# Minibinder design against a Mycobacteroides DUF4333 protein

The target is a DUF4333 domain-containing protein from Mycobacteroides.

Target sequence: MLSAARASTLTATLFLAGCSVGEVGYSSEVQVSSDKLASSVKQWLVDHDYEAKMVSCAGNLSGVAGAIQKCVMTSPDSSERGVTVTVNKVEGTAIDYDIRLDK

Starting binder sequence: SLKEFIRQQIQNLEDLIGEEGVPREALYNLGKNTYKAMKKRMSKKDQREVERELEKLKKMKDDPDVSDEEFLKQLIKIMKMLEAN

Predicted complex (target, then binder):
Amino acid sequence: MLSAARASTLTATLFLAGCSVGEVGYSSEVQVSSDKLASSVKQWLVDHDYEAKMVSCAGNLSGVAGAIQKCVMTSPDSSERGVTVTVNKVEGTAIDYDIRLDK
Amino acid sequence: SLKEFIRQQIQNLEDLIGEEGVPREALYNLGKNTYKAMKKRMSKKDQREVERELEKLKKMKDDPDVSDEEFLKQLIKIMKMLEAN
């Protein structure tokens, strides 16, 4: 059962002093890069007591509600497990997404 | 590009076939939002066709007799219609 990630929302919001991150939410270029997504997914897995040695993602996560990206968690014993990332909503520059471990 | 996005989402959806408990509400939103992004590029005939398929998907989203595989295949059909313009 892959409900360990239920109701978890990861928001990649970063505010630099003196600047607003003025990004168009849905339009063509709001994304989480594959490398940044992999790092966030790995951190989430570690925070939820999974032994994630490495995470790689097949591509960027687009800032479109409902968009999906697939990632792979590699454990220290070299076994692999799929991870599905789904965008819940996009508000300005913030992309809220859920992380789900595949079977 | 929007077409590259659609192609990647089709691949991701195909990779979900066989998984249990797919997030139907979010996936319906994917179809709806992708259509909104494509709508202005499409003929009125094609708009009506996609809208009919999206309405079917909306009903399938809440229907417990529809399997996750059937739901995913309907969404993939819609995404392929959008990819073709």

All structures here are predictions, and the effect of each swap is computed from them rather than measured.

## 1. N29A

N29A shortens the binder's Asn29, a second-helix residue that only grazes target Ala65. The variant's predicted affinity comes out about even with the starting design, which remains the incumbent. Ala29 grazes the same residue, so the amide seems to contribute little at this stage.

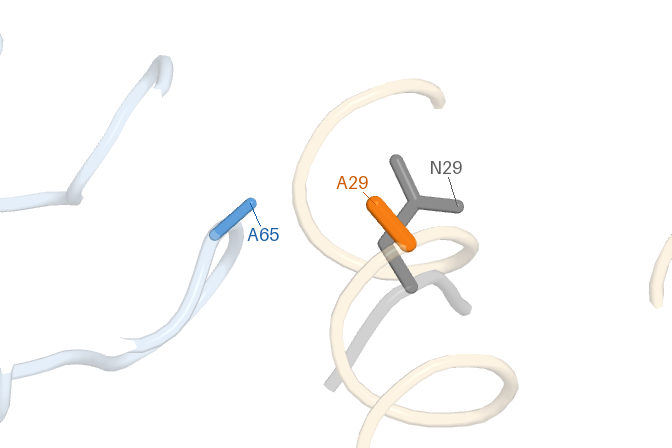
N29A beside target Ala65, with the old side chain in gray, the new one in orange and target residues in blue. In every panel, a dashed line is a polar contact in that particular model; only those that persist from model to model count as bonds in the text.

## 2. A26I, N33D

Both swaps fall in the binder's second helix. Ala26 brushes target Gly66 and Thr86, while Asn33 hydrogen-bonds with target Tyr26 and the backbone of target Ala65. In the model, this variant performs worse than the incumbent and is dropped. It has no reliable placement on the target. Isoleucine may be too bulky, or aspartate may fail because its side chain cannot donate a hydrogen bond as asparagine's does.

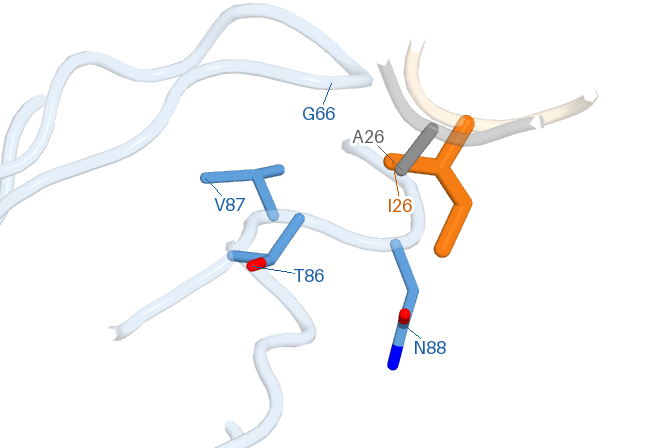
A26I with target Gly66, Thr86, Val87 and Asn88.

## 3. E20Y, P23L

These swaps alter the loop after the binder's first helix, where Glu20 hydrogen-bonds through its backbone to target Arg100 and Pro23 rests on target Thr86. The variant is predicted to bind about as strongly as the incumbent, which stays. Tyr20 keeps the backbone bond and meets target Lys103, and Leu23 reaches target Asp98 as well as Thr86. Those gains may be offset by losses in the second helix, at target Ala65 and Tyr26.

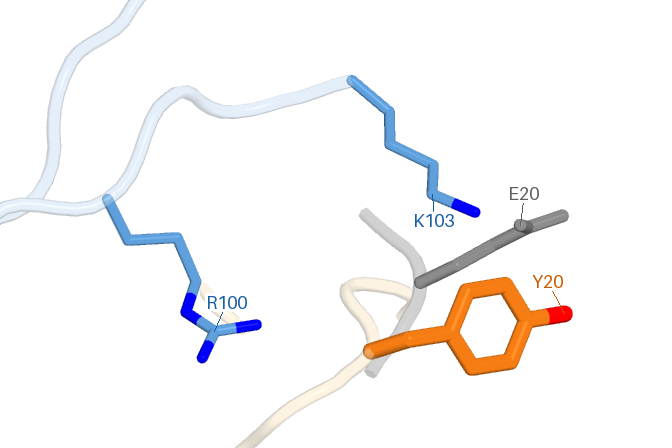
E20Y with target Arg100 and Lys103.

## 4. F5W, L16F

Two side chains in the binder's first helix grow: Phe5, which lies against target Ser62, Val64 and Ala67, and Leu16, which touches target Thr84. Modelled affinity comes out ahead, and this variant becomes the incumbent.

Trp5 gives up target Ala67 but hydrogen-bonds to Ser62, using a ring NH that phenylalanine lacks. Phe16 spreads across target Ile68, Thr84 and Arg100, and the backbone of binder Gly21 also gains a bond to Arg100. Either swap could account for the improvement.

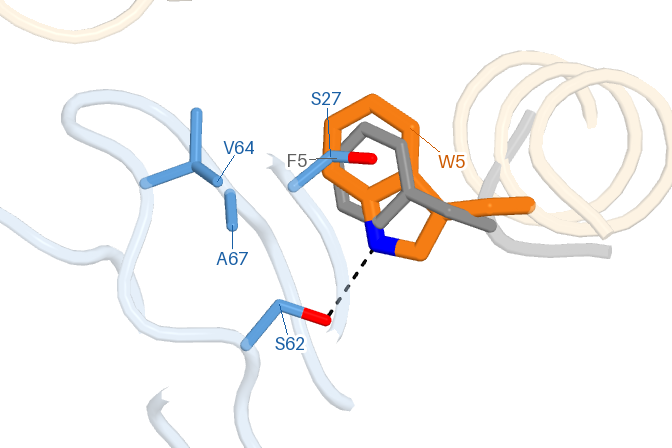
F5W with target Ser27, Ser62, Val64 and Ala67.

## 5. L2Y, Q9F, L30Y

Aromatic rings replace three binder residues. Leu2 has no steady target contact, Gln9 hydrogen-bonds to the backbone of target Ile68, and Leu30 sits against target Gly66 while bonding backbone to backbone with Ala65. The variant is computed to perform far worse than the incumbent and is discarded. The model cannot place it with confidence. Phenylalanine cannot supply the glutamine's hydrogen bond, and tyrosine may crowd target Gly66, but the causes cannot be separated.

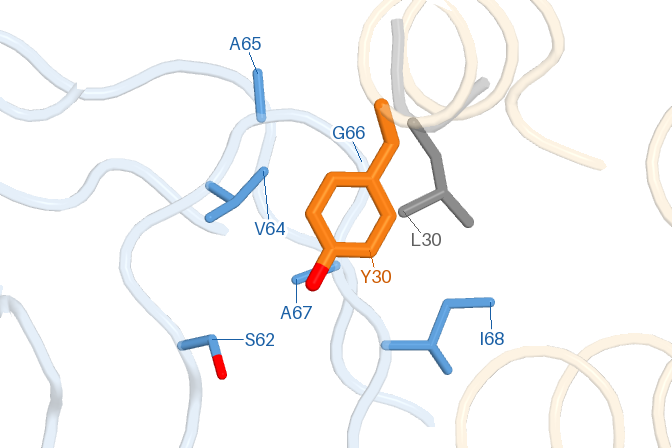
L30Y, with the variant laid onto the earlier design's pose, near target Ser62 and Val64 through Ile68.

## 6. N29Y, L30I

These swaps change neighbors in the binder's second helix: Asn29, now resting on target Ala65, and Leu30, over target Gly66. The variant is expected to bind far less strongly, so the incumbent stands. No dependable pose emerges. Isoleucine branches closer to the backbone than leucine and may fit this close approach poorly, though the bulk of Tyr29 could equally be responsible.

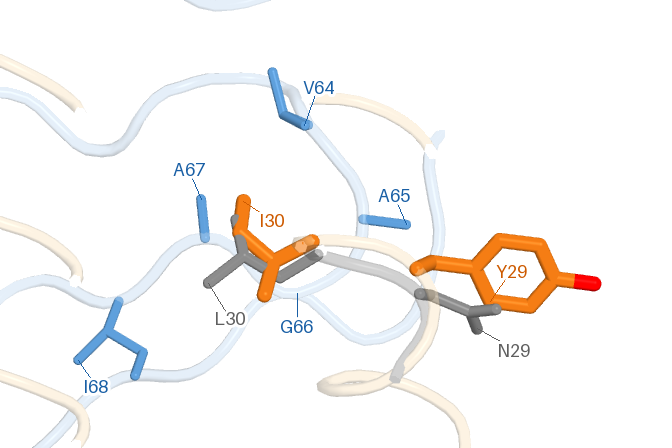
L30I and N29Y with target Val64 through Ile68.

## 7. W5F

W5F alone reverts the binder's Trp5, which touches target Ser62 and Val64 and hydrogen-bonds to Ser62. Predicted affinity falls far behind the incumbent, and tryptophan is retained. Phe5 contacts target Tyr26, Ser62, Val64 and Ala67 but makes no hydrogen bond. In this background, the bond or the larger ring appears to matter more than touching additional residues.

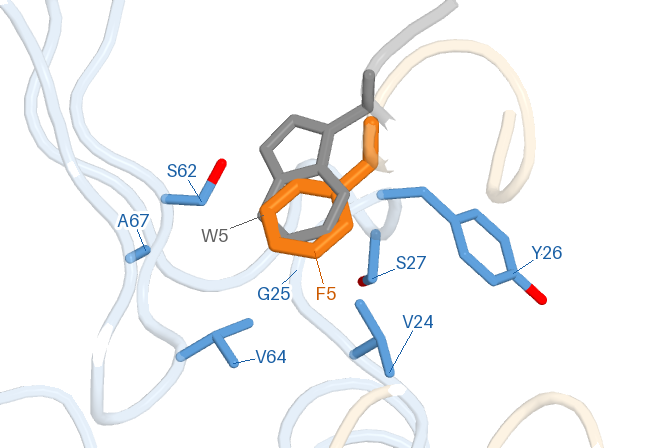
W5F with target Val24 through Ser27, Ser62, Val64 and Ala67.

## 8. L2I, G21Q

The binder's Leu2, at the start of the first helix, has no lasting target contact, and its loop residue Gly21 bonds through the backbone to target Arg100. Against the target, the modelled variant performs better than the incumbent and replaces it. Ile2 now leans on target Tyr26, while Gln21 keeps the backbone bond. The added hydrophobic contact is a plausible cause, although replacing glycine may also steady the loop.

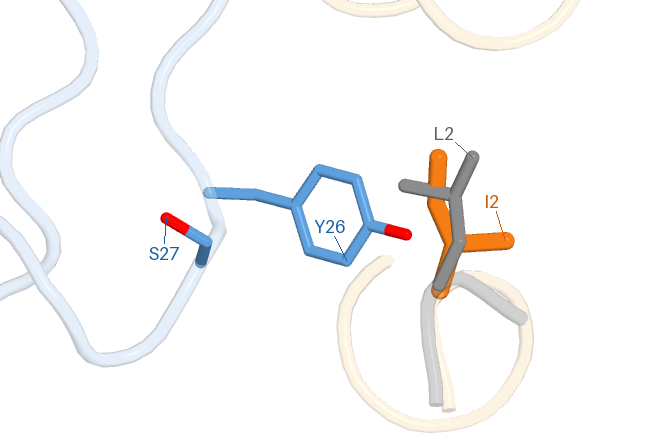
L2I with target Tyr26 and Ser27.

## 9. E19Q

E19Q removes the charge from the binder's loop residue Glu19, which sits close to the similarly negative target Asp102. The variant is predicted to bind more strongly and becomes the incumbent. Gln19 only lightly touches target Arg100, Asp102 and Lys103. Since glutamine is nearly the same shape as glutamate, the gain likely comes from relieving repulsion.

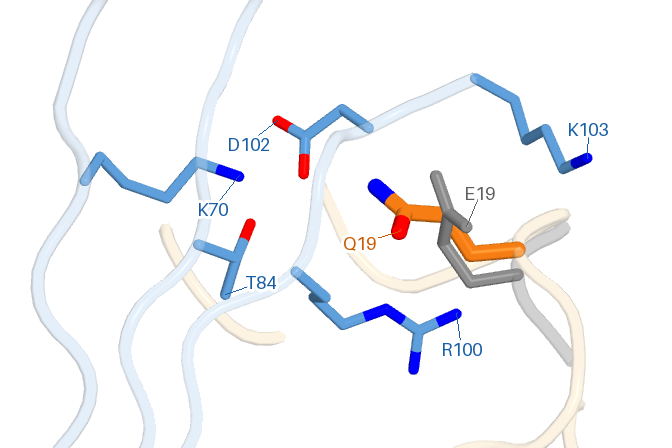
E19Q with target Lys70, Thr84, Arg100, Asp102 and Lys103.

## 10. W5F, V22I, N29A

In the binder, Trp5 currently touches target Tyr26 and hydrogen-bonds to Ser62, Val22 skims target Arg100, and Asn29 rests on target Ala65. With all three swapped, computed affinity comes out far behind, and the incumbent is kept.

The binder shifts on the target. Ile22 reaches target Ile68 and Thr84, but Phe5 lacks the Ser62 bond, Ala29 makes only faint contact, and binder Phe16, Leu27 and Asn33 each lose a partner. Given variant 7, W5F is the leading suspect.

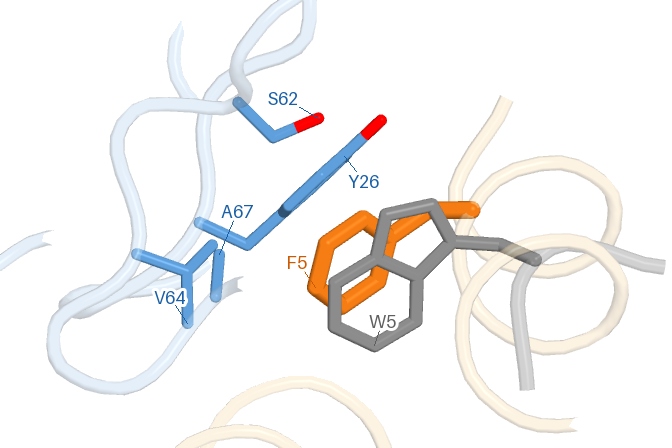
W5F with target Tyr26, Ser62, Val64 and Ala67.

## 11. F16D, V22I, K40R

The binder's Phe16 covers target Ile68, Thr84 and Arg100, its Val22 just reaches Arg100, and its second-helix Lys40 has no steady contact. This variant is predicted to outperform the incumbent, and all three swaps are carried forward.

Asp16 forms salt bridges with target Lys70 and Arg100, despite lying near Asp102. Ile22 settles against target Ile68 and Thr86, while Arg40 stays uninvolved. Binder Gln19 gains a hydrogen bond to the backbone of target Lys103, and Gln21 loses its bond to Arg100. Plausibly, aspartate satisfies the basic residues while isoleucine takes over hydrophobic contact with target Ile68, but neither swap is tested alone.

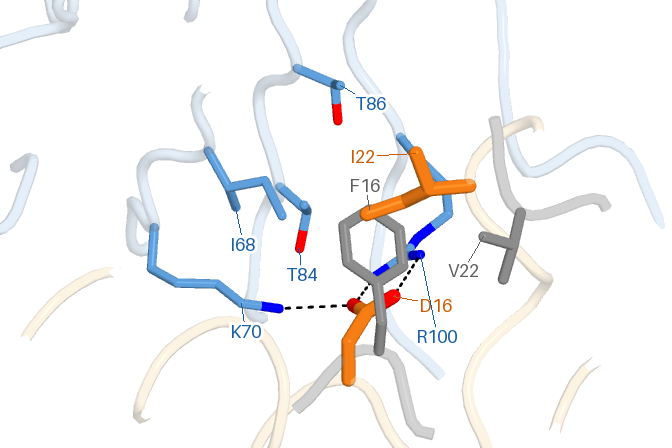
F16D and V22I with target Ile68, Lys70, Thr84, Thr86 and Arg100.

## 12. K32E

K32E reverses the charge of the binder's Lys32, a second-helix residue with no steady target contact. The variant is expected to bind less strongly and is set aside. Glu32 does not engage the target either. Elsewhere, some hydrophobic contacts appear while others with target Lys70 and Arg100 disappear, so the contacts offer no direct explanation.

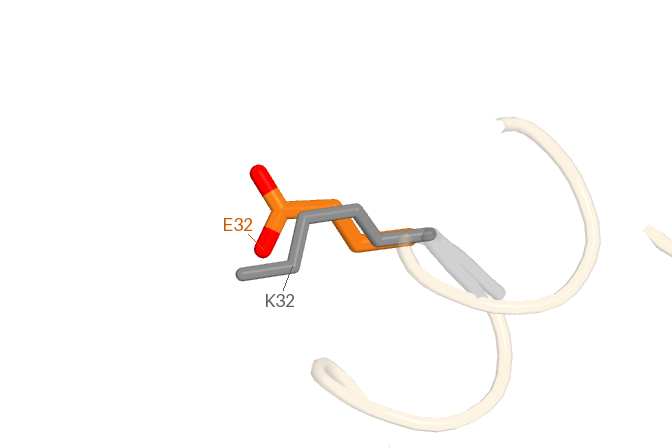
K32E, with no target residue close enough to be drawn.

## 13. E20Q, I22V, L30A

The binder's Glu20 hydrogen-bonds to target Ser3 and, through its backbone, to Arg100. Its Ile22 touches target Ile68 and Thr86, and its Leu30 covers target Gly66. The variant's modelled affinity trails far behind the incumbent, which stays. Its position on the target is uncertain. Trimming two hydrophobic side chains may leave gaps in the interface, and the lost charge may contribute. As in variants 5 and 6, Leu30 is replaced alongside other residues, so its role is suggested but unproven.

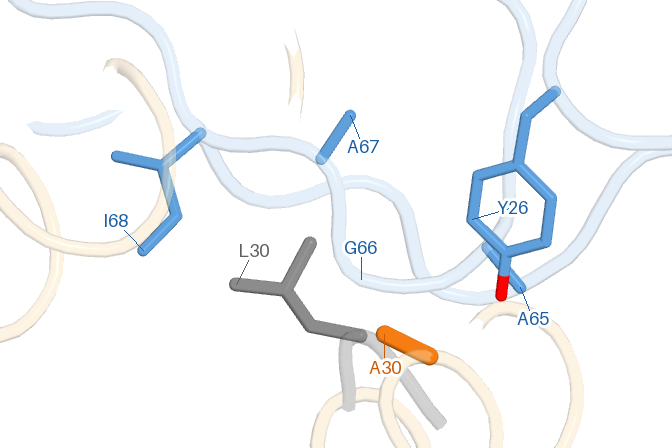
L30A with target Tyr26 and Ala65 through Ile68.

## 14. W5F, N12L, D68E

The binder's Trp5 engages target Tyr26 and Ser62. Asn12, also in the first helix, touches target Ile68 and Lys70 and hydrogen-bonds to the Ile68 backbone. Binder Asp68, in the fourth helix, has no steady contact. In the prediction, the variant performs on par with the incumbent and is not adopted.

The hydrogen bonds from positions 5 and 12 vanish, as does binder Asp16's bridge to target Arg100. However, the binder moves: Leu12 meets target Gln69 and Lys70, Ser1 bonds to target Tyr26, and Gln21 bonds to the backbone of target Lys103. This rearrangement may compensate, which suggests that the cost of W5F depends on context.

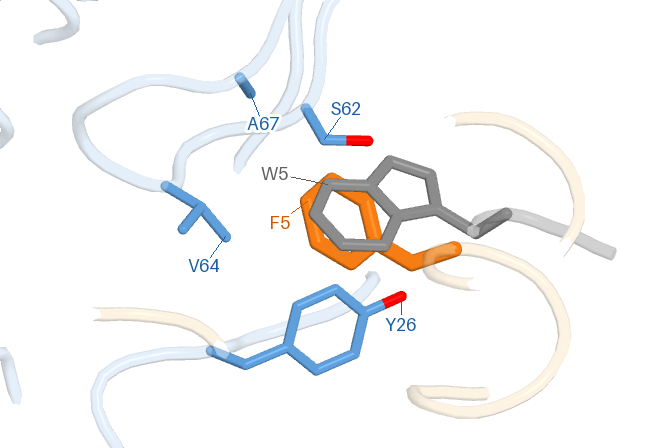
W5F with target Tyr26, Ser62, Val64 and Ala67.

## 15. G18F, E20N, A37L

In the binder's loop, Gly18 bonds through its backbone to target Lys103, and Glu20 bonds to target Ser3 and Arg100. Ala37, in the second helix, touches target Tyr26. The variant is predicted to bind less strongly, leaving the incumbent in place.

Leu37 still touches target Tyr26, but neither Phe18 nor Asn20 holds a steady contact, and binder Asp16 loses its bridge to target Arg100. The loop may need glycine's flexibility, glutamate's reach or both.

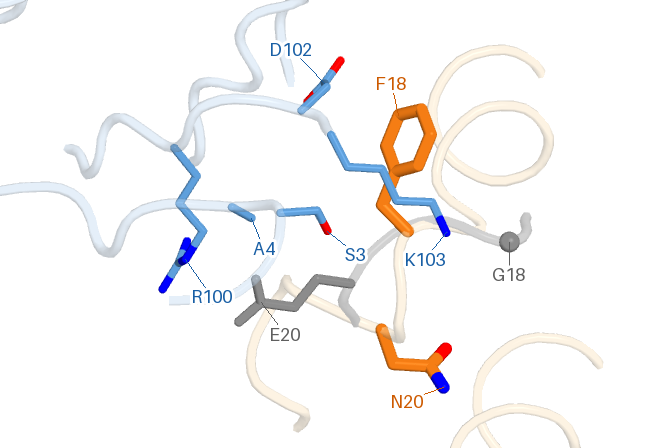
E20N and G18F with target Ser3, Ala4, Arg100, Asp102 and Lys103.

## 16. N12L, K73R

These swaps replace the binder's Asn12, hydrogen-bonded to the backbone of target Ile68, and Lys73, a fourth-helix residue without steady target contact. Computed affinity comes out behind, and the incumbent is unchanged. Leu12 lies along target Ile68, Gln69 and Lys70, while Arg73 stays out of the interface. The likelier cause is that leucine cannot hydrogen-bond to the target strand.

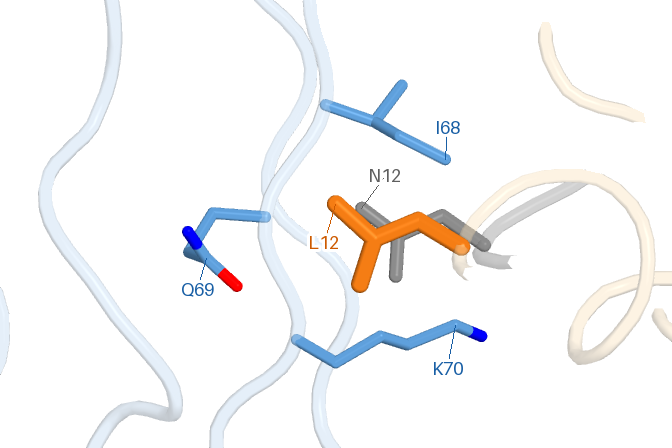
N12L with target Ile68, Gln69 and Lys70.

## 17. N12L, N29A

Two binder amides are removed: that of Asn12, bonded to the backbone of target Ile68, and that of Asn29, against target Ala65. The modelled variant performs far worse than the incumbent and is dropped.

Leu12 again lacks the hydrogen bond, while Ala29 still touches target Ala65. The binder shifts, breaking Asp16's bridge to target Arg100 and Gly18's bond to target Lys103. Asn12 may help hold the binder in register, with any compensation seen in variant 14 falling short here. N29A could also cost more than it did in the starting design.

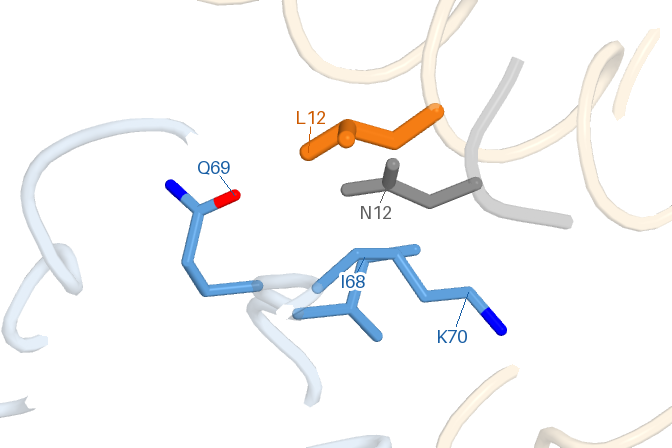
N12L with target Ile68, Gln69 and Lys70.

## The best design

Variant 11 is the overall best. It has a confidently modelled interface and is predicted to bind far better than the start, from which it differs by L2I, F5W, L16D, E19Q, G21Q, V22I and K40R.

Final binder sequence: SIKEWIRQQIQNLEDDIGQEQIPREALYNLGKNTYKAMKRRMSKKDQREVERELEKLKKMKDDPDVSDEEFLKQLIKIMKMLEAN

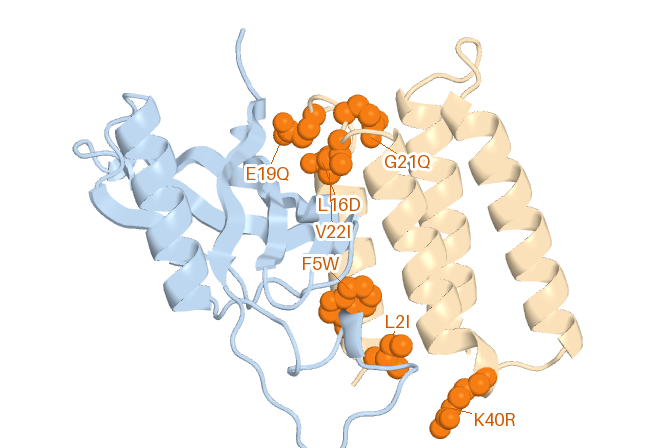
The whole final complex, with the target in pale blue, the binder in pale orange and side chains that differ from the start as orange spheres.

## What the target wants

Around target Tyr26 and Ser62, the predictions favor tryptophan at binder position 5, for both its surface and its hydrogen bond, with Ile2 and Ala37 also meeting Tyr26. Along target Ala65 to Ile68, they favor amides that bond to the backbone, at binder Gln9, Asn12 and Asn33. Hydrophobic support comes from binder Leu13 and Ile22 on target Ile68, and from Leu30 over target Gly66.

At the charged patch, the favored arrangement is binder Asp16 between target Lys70 and Arg100, neutral Gln19 beside target Asp102, and a loop that retains Gly18 and Glu20.

The predictions discourage glutamate at binder positions 19 and 32 and, in most backgrounds tried, phenylalanine at 5 or leucine at 12. Every variant that replaces Leu30 also fares far worse, though always with other swaps. Touching more target residues seems a poor trade for losing a well-placed hydrogen bond.